How does a binder hold on to a surface made largely of loops? On this cupin from Bacteroidota, the site mixes small nonpolar patches of proline, alanine and leucine with histidines, other polar side chains and exposed backbone. A nanobody has to cover those patches while offering hydrogen bonds to the polar groups it takes away from water.

The target sequence is: MQKIKDIKAKDLAPGLTGYYAHGTNMTLGLVEIKAGSNLPLHHHPHEQITYILVGQLDMTIGSEYCPLTAGMYYVIPSNVPHSAVAITDCKVIDVFNPVREDYK

The starting nanobody is: EVQLVESGGGLVQPGRSLTLSCAASGFTYDDDMSGWYRQAPGKQRELVAAIEDDITYYADSVKGRFTISRDNAKNSIYLQMNSLRPEDTALYYCARVYKTEDGHDYEVWGQGTQVTVSS

This is the structural model for those sequences.
């Protein structure tokens, strides 16, 4: 077993740092986001579940505005565009299926 | 400096069509994620349509009526809006995501163009 933050960090965007563990079929990420950081609109073929551990992350998921706070989650279907703005410092769990091979 | 200029808004009757245009300057990237958003009075801004490469997304409320397209030679994206309804009345914004030398993605927004659908 390993601590996820012992994995080499990935610089996703200004203010966004991710740590990713890869299984055979899924990727689990811990993402630390500084307040005010922006994740521009993007999409990917992977289905994603985003779960907020700490803070408030305001997401646009498809055409829906989703102000997510600790304990909340959202399932982002394959190829649905999404973006995010951290209102506070955030810690976020992301789960992907299939594996994010592009993050290896 | 990257700028977006929107055009094509106006007042139209229900059932009519409009084409919105968004021309970019200071930016020549041809596989960017681009989108049209709208915001009606008293509502949150919503993503209406998006395009990256040949992959498109449409909000359910506009599927079959609106079409997003891109013309890389003109560095522009378009929104063809057919069968307009009063509930399509909103300020329409384009946004484009581009990558700078640092390898990160950045968003740029236009100022918006008003579409009003009314008898």
């Amino acid at each position: 077993m390993q601590k996820i933050k012992d994995i080499k960090a990935k610089d996703l965007a200004p203010g966004l740092t991710g740590y990713y563990a890869h299984g055979t079929n899924m990727t689990l990420g811990l993402v630390e986001i500084k307040a005010g950081s922006n994740l521009p609109l993007h999409h990917h073929p992977h289905e994603q579940i985003t779960y907020i551990l700490v803070g408030q992350l305001d997401m646009t998921i498809g055409s829906e505005y989703c102000p997510l706070t600790a304990g909340m989650y959202y399932v982002i279907p394959s190829n649905v565009p999404h973006s995010a703005v951290a209102i506070t410092d955030c810690k976020v769990i992301d789960v992907f299926n299939p594996v994010r091979e592009d993050y290896k | 400096e990257v700028q977006l200029v929107e055009s094509g808004g106006g007042l139209v009757q229900p059932g009519r069509s409009l084409t919105l245009s968004c021309a970019a300057s200071g930016f020549t990237y041809d596989d960017d994620m681009s989108g049209w958003y709208r915001q009606a009075p008293g509502k949150q801004r919503e993503l209406v349509a998006a395009i990256e490469d040949d992959i498109t997304y449409y909000a359910d409320s506009v599927k079959g009526r609106f079409t997003i397209s891109r013309d890389n030679a003109k560095n522009s994206i378009y929104l063809q809006m057919n069968s307009l309804r009063p509930e399509d009345t909103a300020l329409y914004y384009c946004a484009r995501v581009y990558k700078t030398e640092d390898g990160h993605d950045y968003e740029v927004w236009g100022q918006g163009t008003q579409v009003t659908v009314s008898s």

All the structures and effects described here are predictions from a model, untested by experiment.

At the start, the binder's M33, in CDR1, lies against target L41, H42 and H43. CDR2 meets the target at H43, G62, S63 and P81, while CDR3 covers D11, A13, P14, P40 and L41. The binder's framework joins in through Q44 and L47. Each step makes replacements in the best design so far and is judged against it.

With A59K+Y106F+E107V, does the binder become less sticky toward the target? Yes, it is predicted to be far less sticky. Beforehand, binder A59 only grazes target S63, and binder Y106 brushes target P14 and P40. The binder's E107 does more, resting on target P40 and hydrogen bonding to the backbone of L41. A valine side chain cannot make that bond, which may matter, but the variant has no reliably modelled binding position and any of the replacements could be responsible.

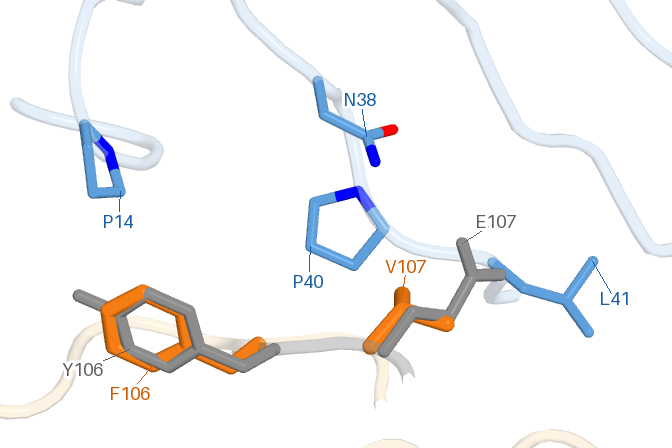
Binder replacements E107V and Y106F near target P14, N38, P40 and L41, with old side chains in gray, new ones in orange and target residues in blue. These views use one predicted model apiece and draw its polar contacts as dashes; the text follows the consensus of the predictions, so the two can differ.

If E107D were made, would the binder lose grip? No, its predicted grip tightens. This CDR3 residue keeps its charge and its contact with target P40, but trades the bond to the L41 backbone for one to target N38. Aspartate is a carbon shorter than glutamate, so it plausibly meets that partner with less flexibility to give up. E107D is carried forward.

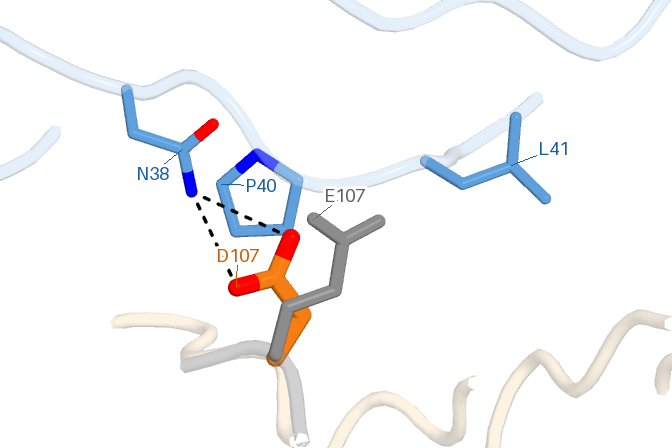
Binder E107D beside target N38, P40 and L41.

How does I55L rate as a change to binding? Neutral, by prediction. In CDR2, isoleucine leans on target H43, and leucine does the same while also reaching target N79. The two are equal in size and similarly greasy, and the added contact brings no evident gain, so I55 stays.

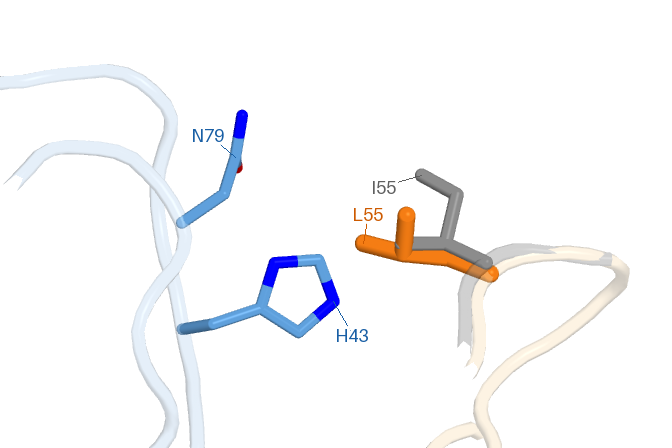
Binder I55L with target H43 and N79.

Would Y57F+D105Y+Y106R make the binder better? Probably not; it looks worse in the model. In CDR2, F57 still covers target G62 and P81, but without tyrosine's hydroxyl it loses the hydrogen bond to the backbone of target S63. In CDR3, position 105 still skims target P40 and position 106 still rests on P14. The missing bond is a possible cause, though the CDR3 replacements also make that loop more positive, and the effects cannot be separated.

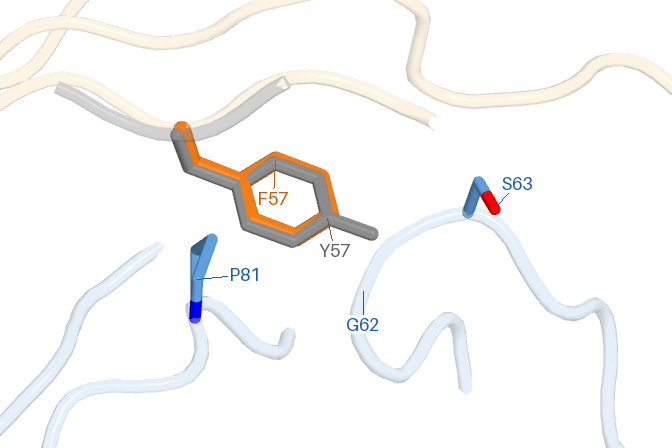
Binder Y57F against target G62, S63 and P81.

Is H104Y a good idea or a bad one? Neither, really, as computed binding holds steady. The CDR3 histidine hydrogen bonds to target D11 and touches A13 and P14. Tyrosine gives up that bond and lies along the whole target stretch from D11 to P14. Broader contact may offset the lost bond, and the best design so far is unchanged.

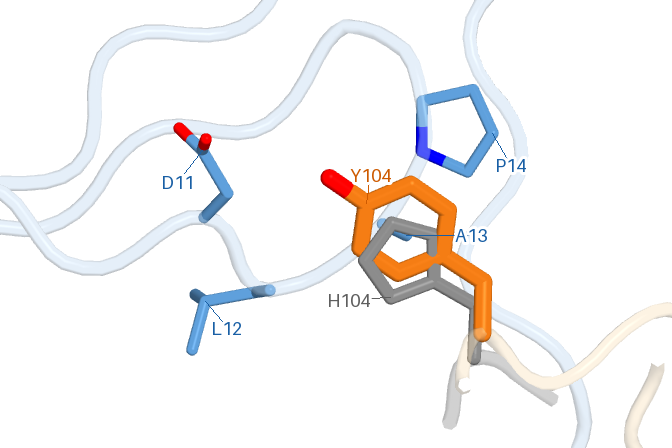
Binder H104Y along target D11, L12, A13 and P14.

Does Y57R+A59V+D107Q help or hurt? It is predicted to hurt badly. The binder loses the ring that sits on target G62 and P81 and the aspartate that bonds to target N38, while its position 59 grows bulkier beside target S63. Disturbing CDR2 and CDR3 together may be too much, but the model cannot place this variant with confidence, so its new contacts are unknown.

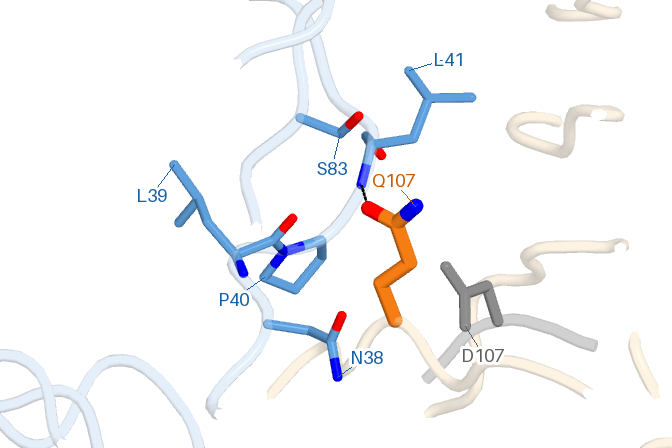
Binder D107Q among target N38, L39, P40, L41 and S83.

With I55L+Y57W+H104Y, does the binder become less sticky? No, it is expected to become stickier. Binder L55 stays on target H43, and binder Y104 again exchanges a hydrogen bond for wider contact from target D11 to P14. The binder's W57 drops the backbone bond to target S63 and lays its larger ring across G62, S63 and P81.

Since I55L and H104Y each look neutral alone, tryptophan is the likeliest contributor, perhaps because a flat ring can settle close to glycine and proline. It is not tried alone, however, so the gain belongs to the combination, and all three are kept.

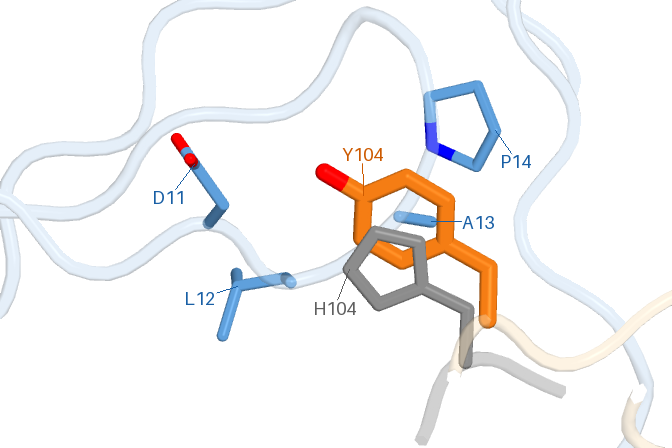
Binder H104Y, one of this step's replacements, beside target D11, L12, A13 and P14.

Would the M33L+Y104H+D107M variant lose grip on the target? Yes, its modelled grip loosens sharply. Binder L33 keeps target L41, H42 and H43 but misses P81, which methionine reaches in the best design so far. Binder H104 lets go of target L12, and binder M107 touches target P40 and L41 with no bond to N38. Elsewhere, the binder's E52, V97 and Y106 lose their packing against target H43, P40 and P14, respectively. The damage is spread across the interface and cannot be pinned on one replacement.

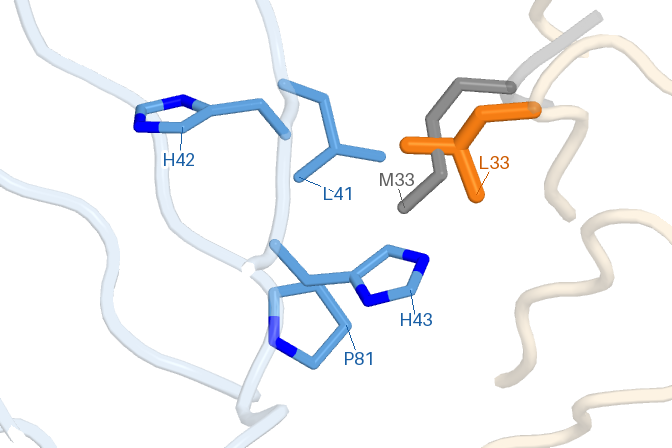
Binder M33L next to target L41, H42, H43 and P81.

How should we rate E52S? Most likely beneficial, according to the prediction. The CDR2 glutamate both presses against target H43 and hydrogen bonds to it, whereas serine keeps just the bond. Its neighbors gain, though: binder D54 now bonds to H43 too, and binder L55 reaches target P81. The smaller side chain seems to let the loop fit better around the histidine. E52S is carried forward.

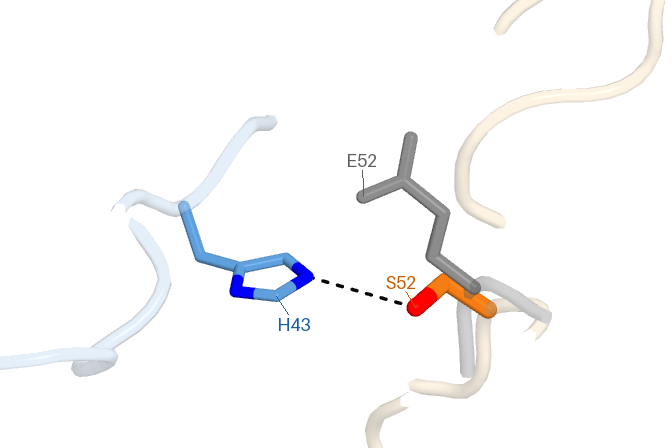
Binder E52S at target H43.

Would D54E make the binder better? Probably not; predicted binding looks unchanged. The longer acid loses the hydrogen bond to target H43 and hardly meets it, and binder Y106 slips off target P14. That these losses cost so little suggests neither contact is essential. D54 remains.

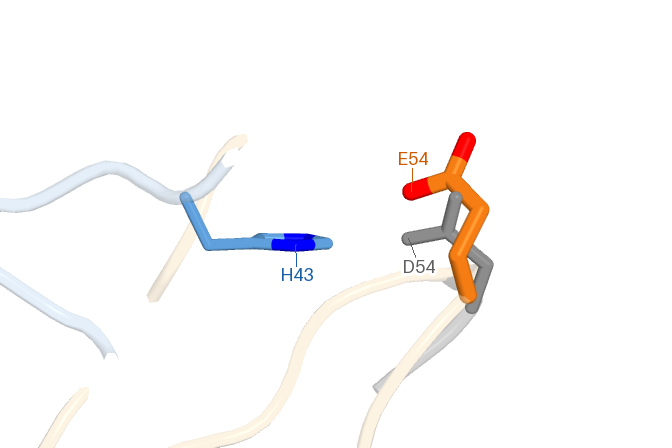
Binder D54E near target H43.

What about K99R, good idea or bad? Neither, with binding expected to hold steady. This CDR3 position makes no lasting contact with the target as lysine or as arginine, and the positive charge is preserved, so the target probably sees little difference. The design keeps K99.

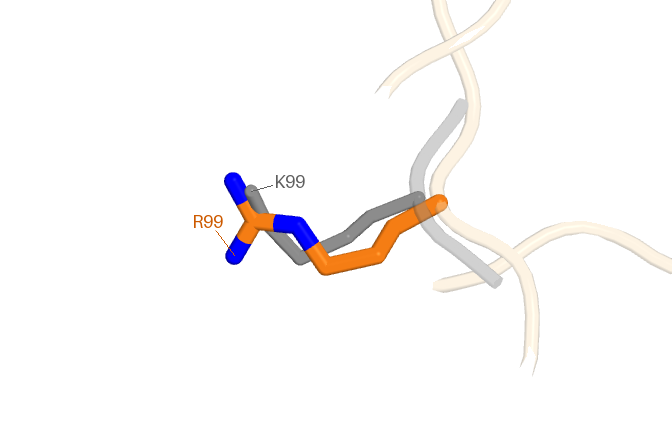
Binder K99R, with no target residue close enough to draw.

Does D107G help or hurt? It hurts a great deal in the prediction. With no side chain, binder position 107 loses the hydrogen bond to target N38 and nearly all contact with P40. Glycine may also make CDR3 floppier. Because this replacement comes alone, it is direct evidence that the position matters in the model.

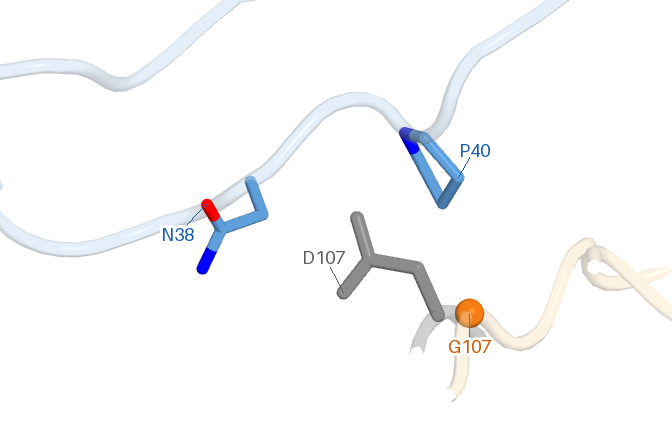
Binder D107G beside target N38 and P40.

Does Y106S leave the binder less sticky? No, it is computed to be about equally sticky. Tyrosine rests on target P14, while serine leaves it and only brushes target P40. The ring therefore appears dispensable, even right next to the binder's sensitive D107. With nothing gained, Y106 stays.

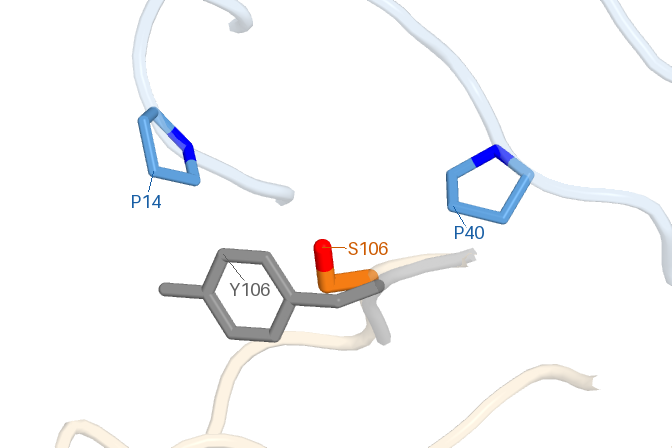
Binder Y106S with target P14 and P40.

If S52T+L55K+Y104V were made, would the binder lose grip? Yes, its predicted grip is far looser. In CDR2, T52 touches target H43 without bonding to it, and K55 keeps H43 but loses target P81. In CDR3, V104 reaches only target A13 of the stretch that tyrosine covers. Binder D54 also loses its bond to H43, and binder L47 comes away from target G62. New hydrogen bonds form from binder Y37 to target S83 and between the backbones of binder D105 and target L12, but they evidently fail to compensate. Which replacement costs most is unresolved.

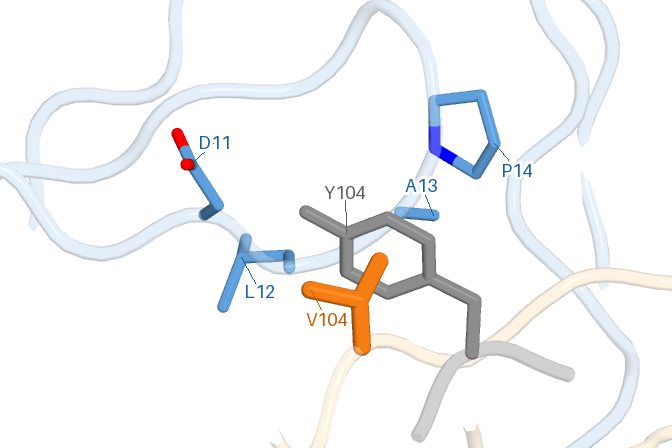
Binder Y104V along target D11, L12, A13 and P14.

How does W57T rate? Most likely very harmful to predicted binding. Tryptophan spans target G62, S63 and P81, and with threonine in its place the model finds no convincing way to dock the binder. A small, branched side chain presumably cannot cover a patch that both tyrosine and tryptophan reach. W57 is retained.

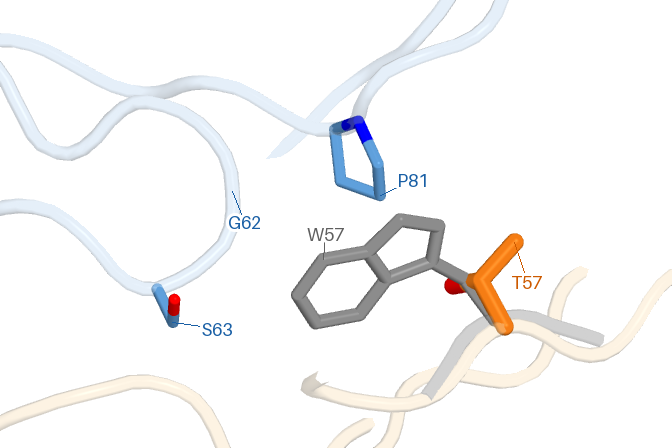
Binder W57T, laid onto the earlier design's pose, with target G62, S63 and P81.

Would D105P make the binder better? Probably, yes, as the prediction improves. Aspartate at this CDR3 position touches target P40, while proline touches both P40 and A13, although binder Y104 loses its contact with target L12. A nonpolar ring plausibly suits alanine and proline better than a charge does, and it may also stiffen the loop. D105P is kept.

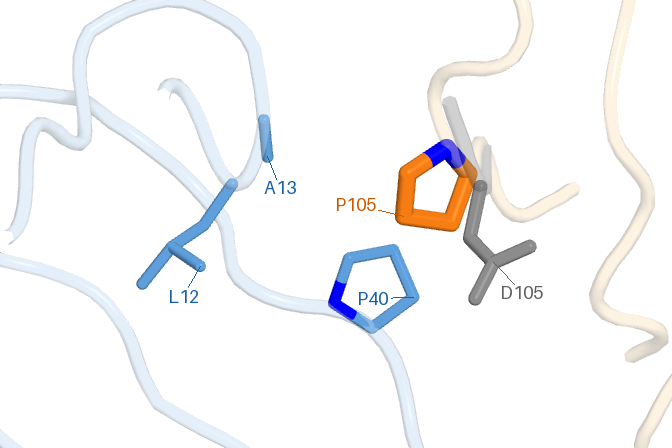
Binder D105P near target L12, A13 and P40.

The best design overall carries E52S+I55L+Y57W+H104Y+D105P+E107D. It is predicted to be far better than the starting nanobody, with a confidently modelled interface.

Its sequence is: EVQLVESGGGLVQPGRSLTLSCAASGFTYDDDMSGWYRQAPGKQRELVAAISDDLTWYADSVKGRFTISRDNAKNSIYLQMNSLRPEDTALYYCARVYKTEDGYPYDVWGQGTQVTVSS

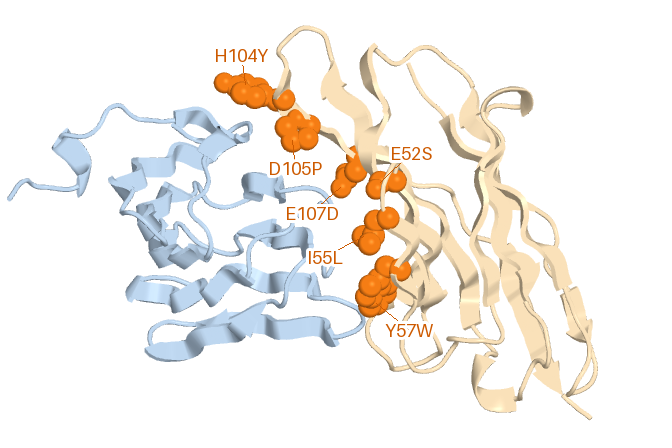
The whole final complex, with the target in pale blue, the binder in pale orange and the side chains that differ from the start as orange spheres.

For this target, the predictions point most clearly to binder positions 57 and 107. They favor a large aromatic ring at 57, over target G62, S63 and P81, and a short acid at 107, bonding to target N38 beside P40. They also favor a small hydrogen bonding side chain at binder 52, facing target H43, and proline at binder 105, against target A13 and P40. The binder's M33, L47 and V97 supply nonpolar contact around target L41, though none is probed alone.

There is more freedom at binder positions 54, 55, 99, 104 and 106, where the single replacements tried make little predicted difference. The changes to avoid are cutting the ring at 57 down to a small side chain and stripping the side chain from 107. Every combination that removes the acid at 107 also fares far worse, as does changing the binder's 52, 55 and 104 together to threonine, lysine and valine.